Engineer: Which surface of the target does this nanobody cover? The target is a lipoprotein YgdI/YgdR-like SH3-like domain-containing protein from Gammaproteobacteria.

Its sequence is: MRRILPLTALLAAATLLAGCSSPYVMTTKSGNAIMTQGKPKLDEDTNTLKYEDSEGREGQIRAEEVNQIIQCGD

The starting binder is: QLQLVESGGGLVQAGGSLRLSCTASGSASAMGWFRQGPGKEREFVAVIFISSGNTYYVDSVKGRFTISRDNAKNTLYLQMNSLKSEDTAVYYCAADRSGGGEFSYWGKGTRVTVSS

A model of the two together, with the target as the first chain:
Amino acid sequence: MRRILPLTALLAAATLLAGCSSPYVMTTKSGNAIMTQGKPKLDEDTNTLKYEDSEGREGQIRAEEVNQIIQCGD
Amino acid sequence: QLQLVESGGGLVQAGGSLRLSCTASGSASAMGWFRQGPGKEREFVAVIFISSGNTYYVDSVKGRFTISRDNAKNTLYLQMNSLKSEDTAVYYCAADRSGGGEFSYWGKGTRVTVSS
């Protein structure tokens, strides 16, 4: 007895590729700069900007240390 | 310790071209150009990631400025074409050695003045 439809409704892995993010640059009050993959995200509970560095690693910086956040283009 | 020395700044007419150079005393994972105009904060201009060769620009210079690098000379370039008066600034070379995109090494800057 075979009534099992094939699970052809497997969610297409619409490839959730994060590879399309534009880079951003954060400039700091100390005069340094941090380039990120994708947009830094403000965590209001901690007042920190959370970001992914150029190698894809997570980082964070206090929002008060950041002067500008600039989206970069190719 | 990484030292960065910029050169090539000067006075140029609007619509003109200028090429900046930055010689590094050692290796970096990324190098870039920043600028500070009169009465403005330092802003990003362009970056090149050394291993991938990927480049990125601020929108206001895209299509006019080209960042490049000579690996053999350990020298970074900024070719600036179609210069405008708003491009007047001190241009700083910057480098990231950590690989995370954090620019902690800076040159003294080279002044670019664009007259109209």

Analyst: It covers a face of strands bearing the target's Pro23, Val25 and Gly31 through Met35, plus loop residues at Ser54 and Cys72 through Asp74. The binder's Phe34, Phe44, Val47, Phe49 and Tyr56 rest on that face, while its Gly100, Gly101 and Phe103 hydrogen-bond to the target backbone. Numbering is sequential along each chain and follows no antibody scheme. All structures and binding effects here are computed rather than measured, and may be mistaken.

Engineer: What happens in the trial of binder phenylalanine 103 to tryptophan?

Analyst: It ranks lower than the starting design, our incumbent. Phe103 lies against the target's Ala33 and pairs with its backbone. The tryptophan variant cannot be placed reliably, so crowding by the larger ring is only an inference.

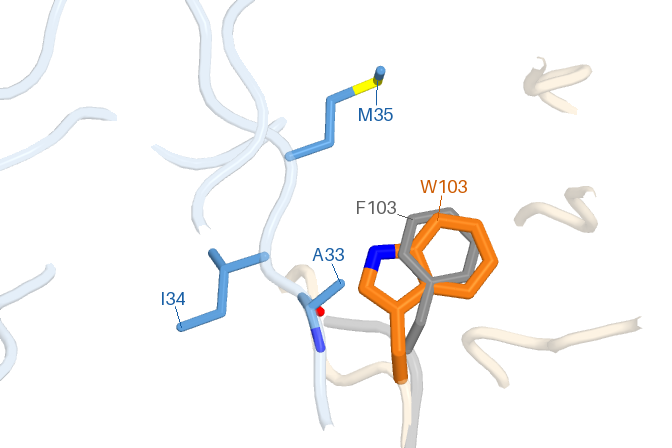
Phenylalanine 103 to tryptophan is laid onto the earlier pose, with the old side chain gray, the new one orange, and target Ala33, Ile34 and Met35 blue. Throughout, dashed lines are the polar contacts of just the one model drawn; the discussion ignores those that don't recur across predictions.

Engineer: And binder glycine 101 to serine?

Analyst: That is predicted to be harmful. Gly101 makes a backbone-to-backbone hydrogen bond with the target's Met35. Serine's placement is uncertain, but such a close approach may leave no room for a side chain.

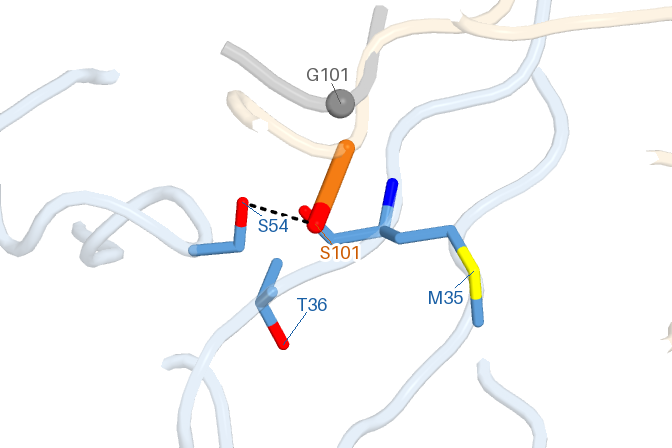
Glycine 101 to serine is shown with target Met35, Thr36 and Ser54.

Engineer: What about glycine 101 to alanine?

Analyst: It comes out behind in the prediction too. There is no dependable model of whether the bond to target Met35 survives. Alanine adds just a methyl group, which suggests that serine's hydroxyl is not the whole problem.

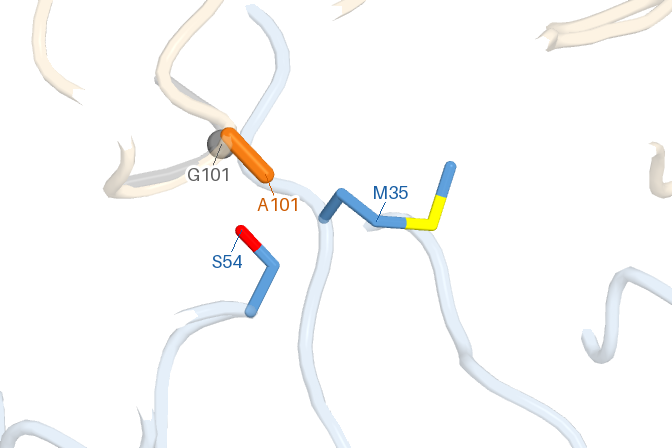
Glycine 101 to alanine is shown with target Met35 and Ser54.

Engineer: How does binder threonine 55 to valine fare?

Analyst: It is predicted to be harmless but no help, so the incumbent stays. Thr55 only grazes the target's Asp74, so its hydroxyl may matter little, though valine's position is unresolved.

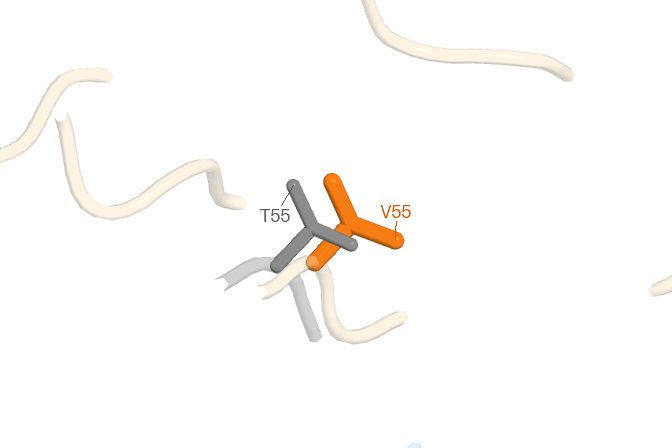
Threonine 55 to valine is shown with no target residue near enough to draw.

Engineer: And binder glycine 101 to isoleucine?

Analyst: The calculation disfavors it. The variant has no trustworthy pose, but a branched side chain plausibly hinders the backbone pairing that glycine makes with target Met35.

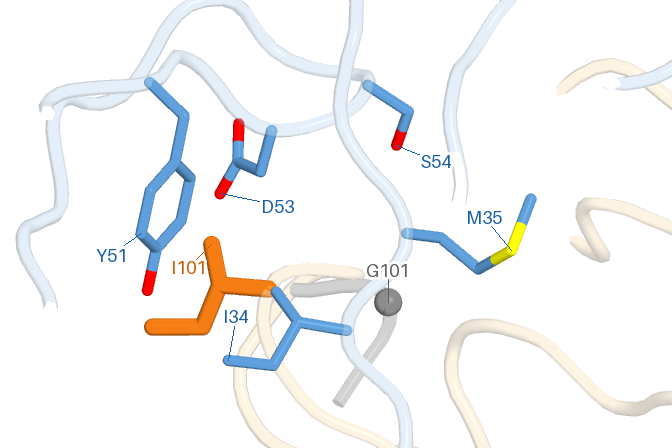
Glycine 101 to isoleucine appears among target Ile34, Met35, Tyr51, Asp53 and Ser54.

Engineer: What does glycine 99 to serine do, in the same binder loop?

Analyst: It ranks lower. Gly99 only brushes the target's Ser54 and Glu55, and serine's contacts are uncertain, so contacts do not explain this. The loop may need glycine's backbone freedom.

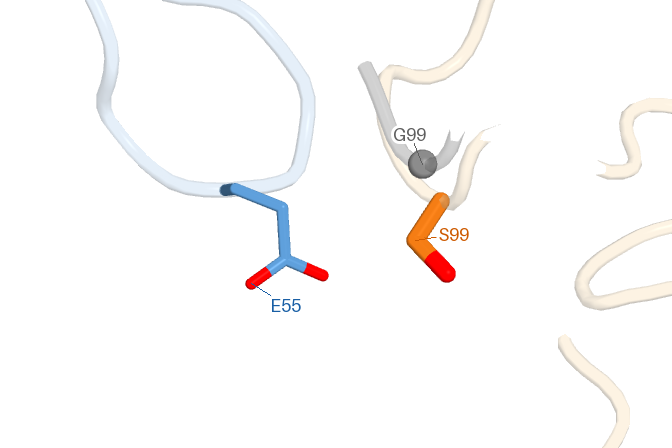
Glycine 99 to serine is shown beside target Glu55.

Engineer: And binder serine 104 to asparagine?

Analyst: It ranks about level and is not kept. Either small polar residue makes only glancing contact with target Asn32. Elsewhere, binder Tyr56 loses its packing against target Met35, at no evident cost.

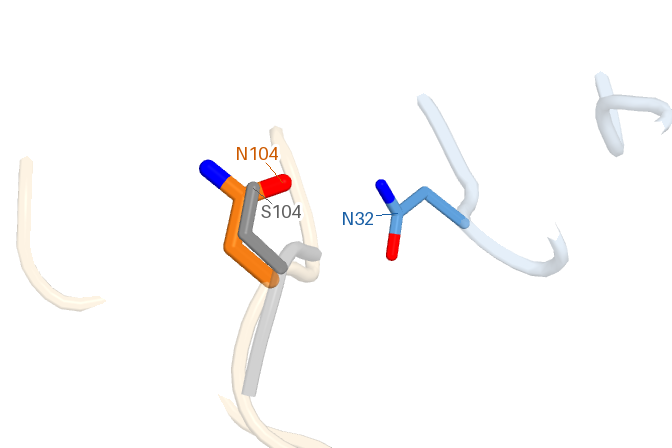
Serine 104 to asparagine is shown beside target Asn32.

Engineer: What about binder glycine 100 to isoleucine?

Analyst: This substitution is predicted to be harmful. Gly100 pairs with the backbone of the target's Ser54. No reliable arrangement emerges for isoleucine, whose bulk and restricted backbone may distort that part of the loop.

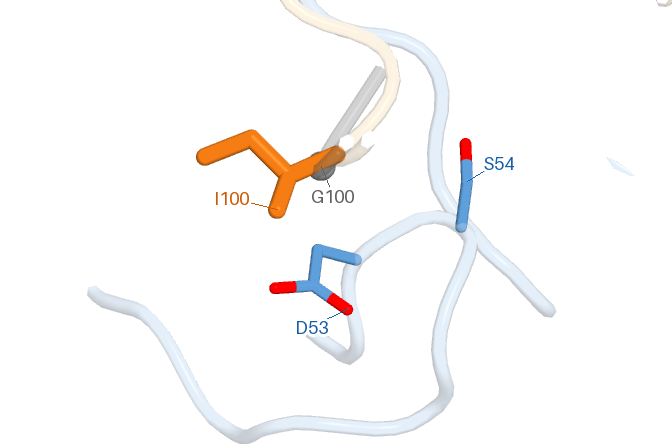
Glycine 100 to isoleucine appears with target Asp53 and Ser54.

Engineer: And binder asparagine 54 to lysine?

Analyst: It ranks higher and becomes the incumbent. Asn54 has no lasting target contact, whereas lysine just reaches the target's Asp74. The backbone of binder Gly100 also gains a hydrogen bond to target Ser54. Attraction between the positive lysine and negative aspartate is a plausible reason, although their contact is slight.

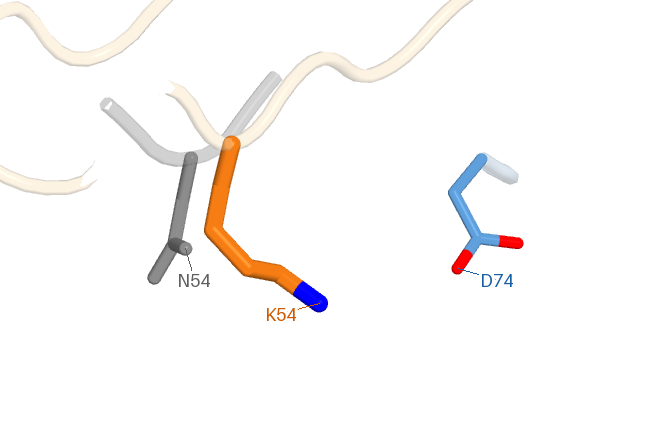
Asparagine 54 to lysine is shown beside target Asp74.

Engineer: How does binder phenylalanine 49 to tyrosine compare?

Analyst: It comes out even in the prediction, so phenylalanine stays. Both rings lie against target Met35, and tyrosine trades packing against target Ser54 for a hydrogen bond to it. Binder Gly100 loses its newly gained bond, and binder Trp106 stops packing against target Gly31, so gains and losses may cancel.

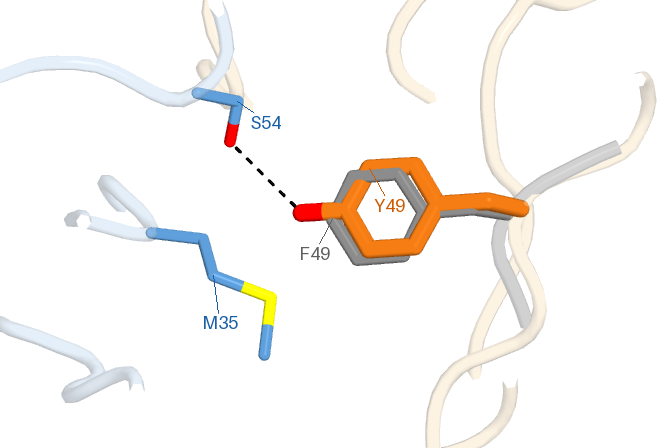
Phenylalanine 49 to tyrosine appears with target Met35 and Ser54.

Engineer: What about binder glycine 101 to serine, now with Lys54 present?

Analyst: Again it ranks lower, with no settled pose. The lysine apparently does not offset disturbing the glycine that pairs with target Met35.

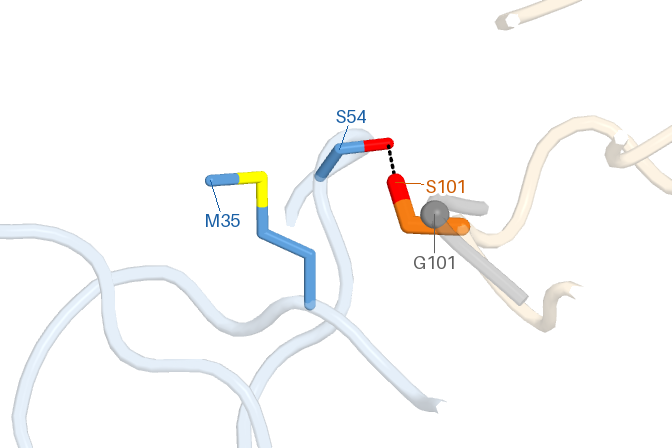
Glycine 101 to serine is shown with target Met35 and Ser54.

Engineer: And binder phenylalanine 49 to methionine?

Analyst: That is predicted to be helpful, and it joins Lys54 in the incumbent. Methionine keeps the contact with target Met35 and gives up target Ser54. Binder Lys62 gains packing against target Gly73, while binder Gly100 loses its added bond to target Ser54, and binder Trp106 loses its hydrogen bond and packing with target Gly31. A flexible nonpolar chain may fit Met35 better than a ring in this pose, but the contacts alone do not explain the gain.

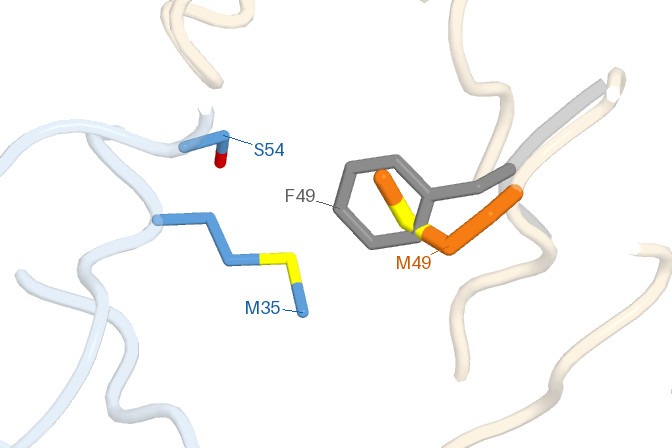
Phenylalanine 49 to methionine appears with target Met35 and Ser54.

Engineer: What does binder glycine 99 to tyrosine do?

Analyst: It comes out behind in the prediction. Glycine skims the target's Ser54 and Glu55, while tyrosine rests against Glu55, so the fuller contact does not pay. Since serine also ranks lower here, the loop's shape probably depends on glycine.

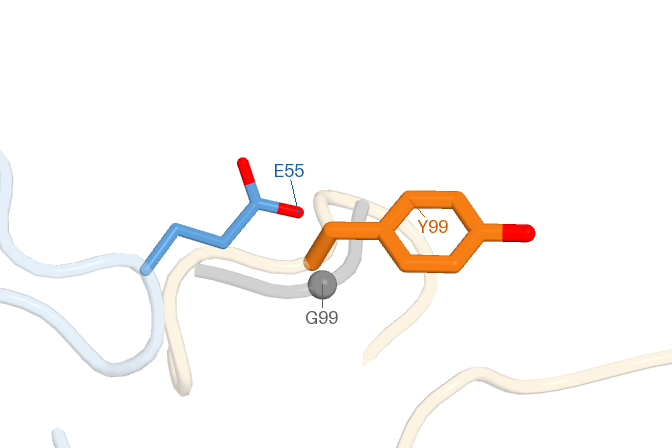
Glycine 99 to tyrosine is shown beside target Glu55.

Engineer: And binder glycine 101 to methionine?

Analyst: It ranks far lower. Glycine's backbone bond with target Met35 gives way to an uncertain pose. Small, polar, branched and flexible replacements all fall behind, suggesting that this position has no room for a side chain or needs a bend that glycine adopts easily.

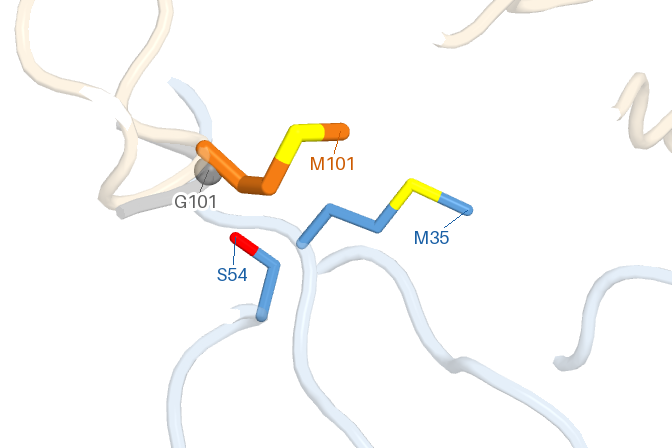
Glycine 101 to methionine appears with target Met35 and Ser54.

Engineer: What about binder tyrosine 56 to glycine?

Analyst: It comes out far ahead in the prediction and becomes the incumbent. Tyr56 lies against the target's Pro23, Met35, Cys72, Gly73 and Asp74, whereas glycine only skims Ile70 and Cys72, and the binder shifts. Binder Phe34 leaves target Val25 and gains Gly31 and Asn32, and binder Arg42 settles against target Gly31. Binder Phe44 loses target Cys72, and binder Tyr57 loses its backbone bond to target Gly73. My inference is that the ring, despite its contacts, holds the binder out of a better seating.

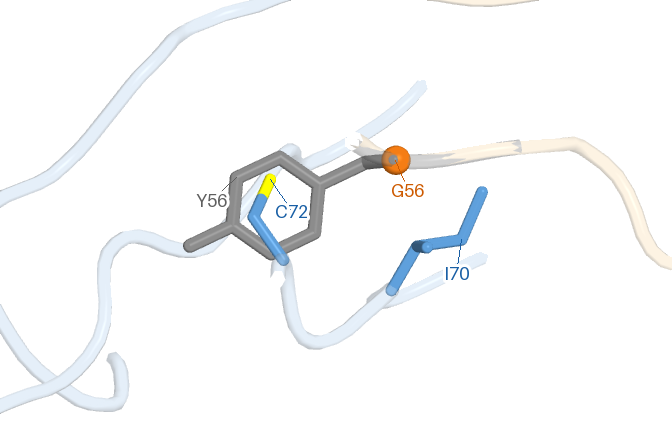
Tyrosine 56 to glycine is shown with target Ile70 and Cys72, the old binder laid onto the new pose.

Engineer: And binder serine 98 to threonine?

Analyst: The calculation has no real preference, so serine stays. Both residues sit at the fringe of the target's Glu55 and Arg57, where an extra methyl group seems to have little to do.

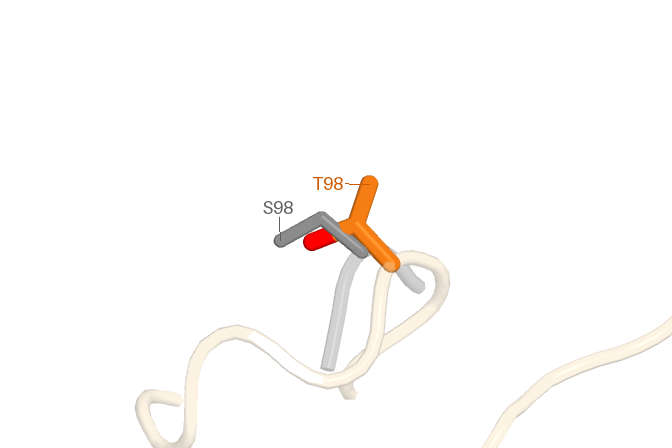
Serine 98 to threonine is shown with no target residue near enough to draw.

Engineer: How does binder methionine 49 to tyrosine fare?

Analyst: It ranks about the same, and methionine is retained. Both contact the target's Pro23 and Met35. Tyrosine adds target Cys72, but binder Gly99 loses its backbone bonds to target Ser54 and Glu55, perhaps an even trade. Methionine's earlier edge over a ring may therefore depend on the pose.

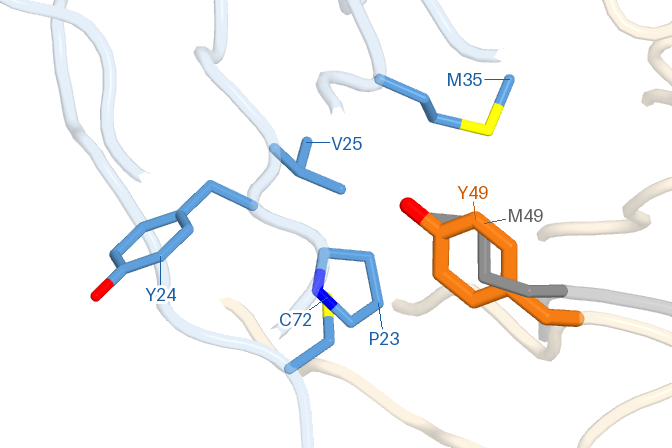
Methionine 49 to tyrosine appears among target Pro23, Tyr24, Val25, Met35 and Cys72.

Engineer: Which design is best overall?

Analyst: The one carrying asparagine 54 to lysine, phenylalanine 49 to methionine and tyrosine 56 to glycine. It ranks far higher than the start, and its interface is predicted with confidence.

Its sequence is: QLQLVESGGGLVQAGGSLRLSCTASGSASAMGWFRQGPGKEREFVAVIMISSGKTGYVDSVKGRFTISRDNAKNTLYLQMNSLKSEDTAVYYCAADRSGGGEFSYWGKGTRVTVSS

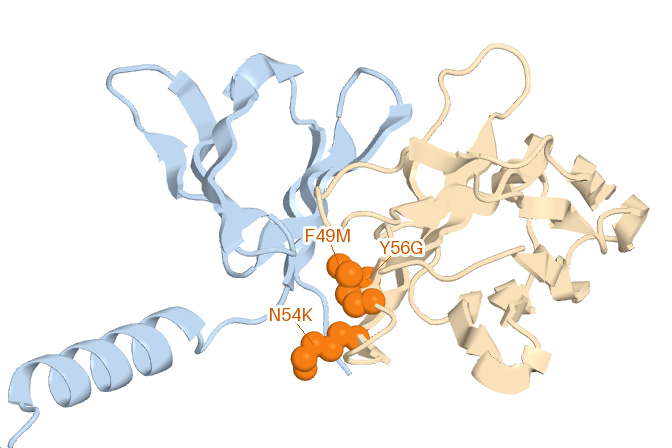
The whole final complex shows the target in pale blue and the binder in pale orange, with side chains that differ from the start as orange spheres.

Engineer: What does this target want from a binder?

Analyst: The predictions favor nonpolar side chains over its strands. Binder Phe34 covers target Gly31 through Ala33, Phe44 covers target Val25, Thr27 and Ile70, and Val47 meets target Val25, though no trial varies these. Binder Met49 covers target Pro23 and Met35, where tyrosine does about as well in the final pose. Binder Phe103 sits on target Ala33 and Met35, and is preferred to tryptophan.

They also favor close backbone pairing, from binder Gly99 to target Ser54 and Glu55, from binder Gly101 to target Met35, and from binder Thr55 to target Gly73. At the edge, a positive side chain suits the target's Asp74, which forms a modelled salt bridge with binder Lys54 in the final complex.

For predicted binding, avoid adding side chains at the binder's Gly99, Gly100 and especially Gly101, and prefer glycine to tyrosine at position 56, even though the ring touches more of the target.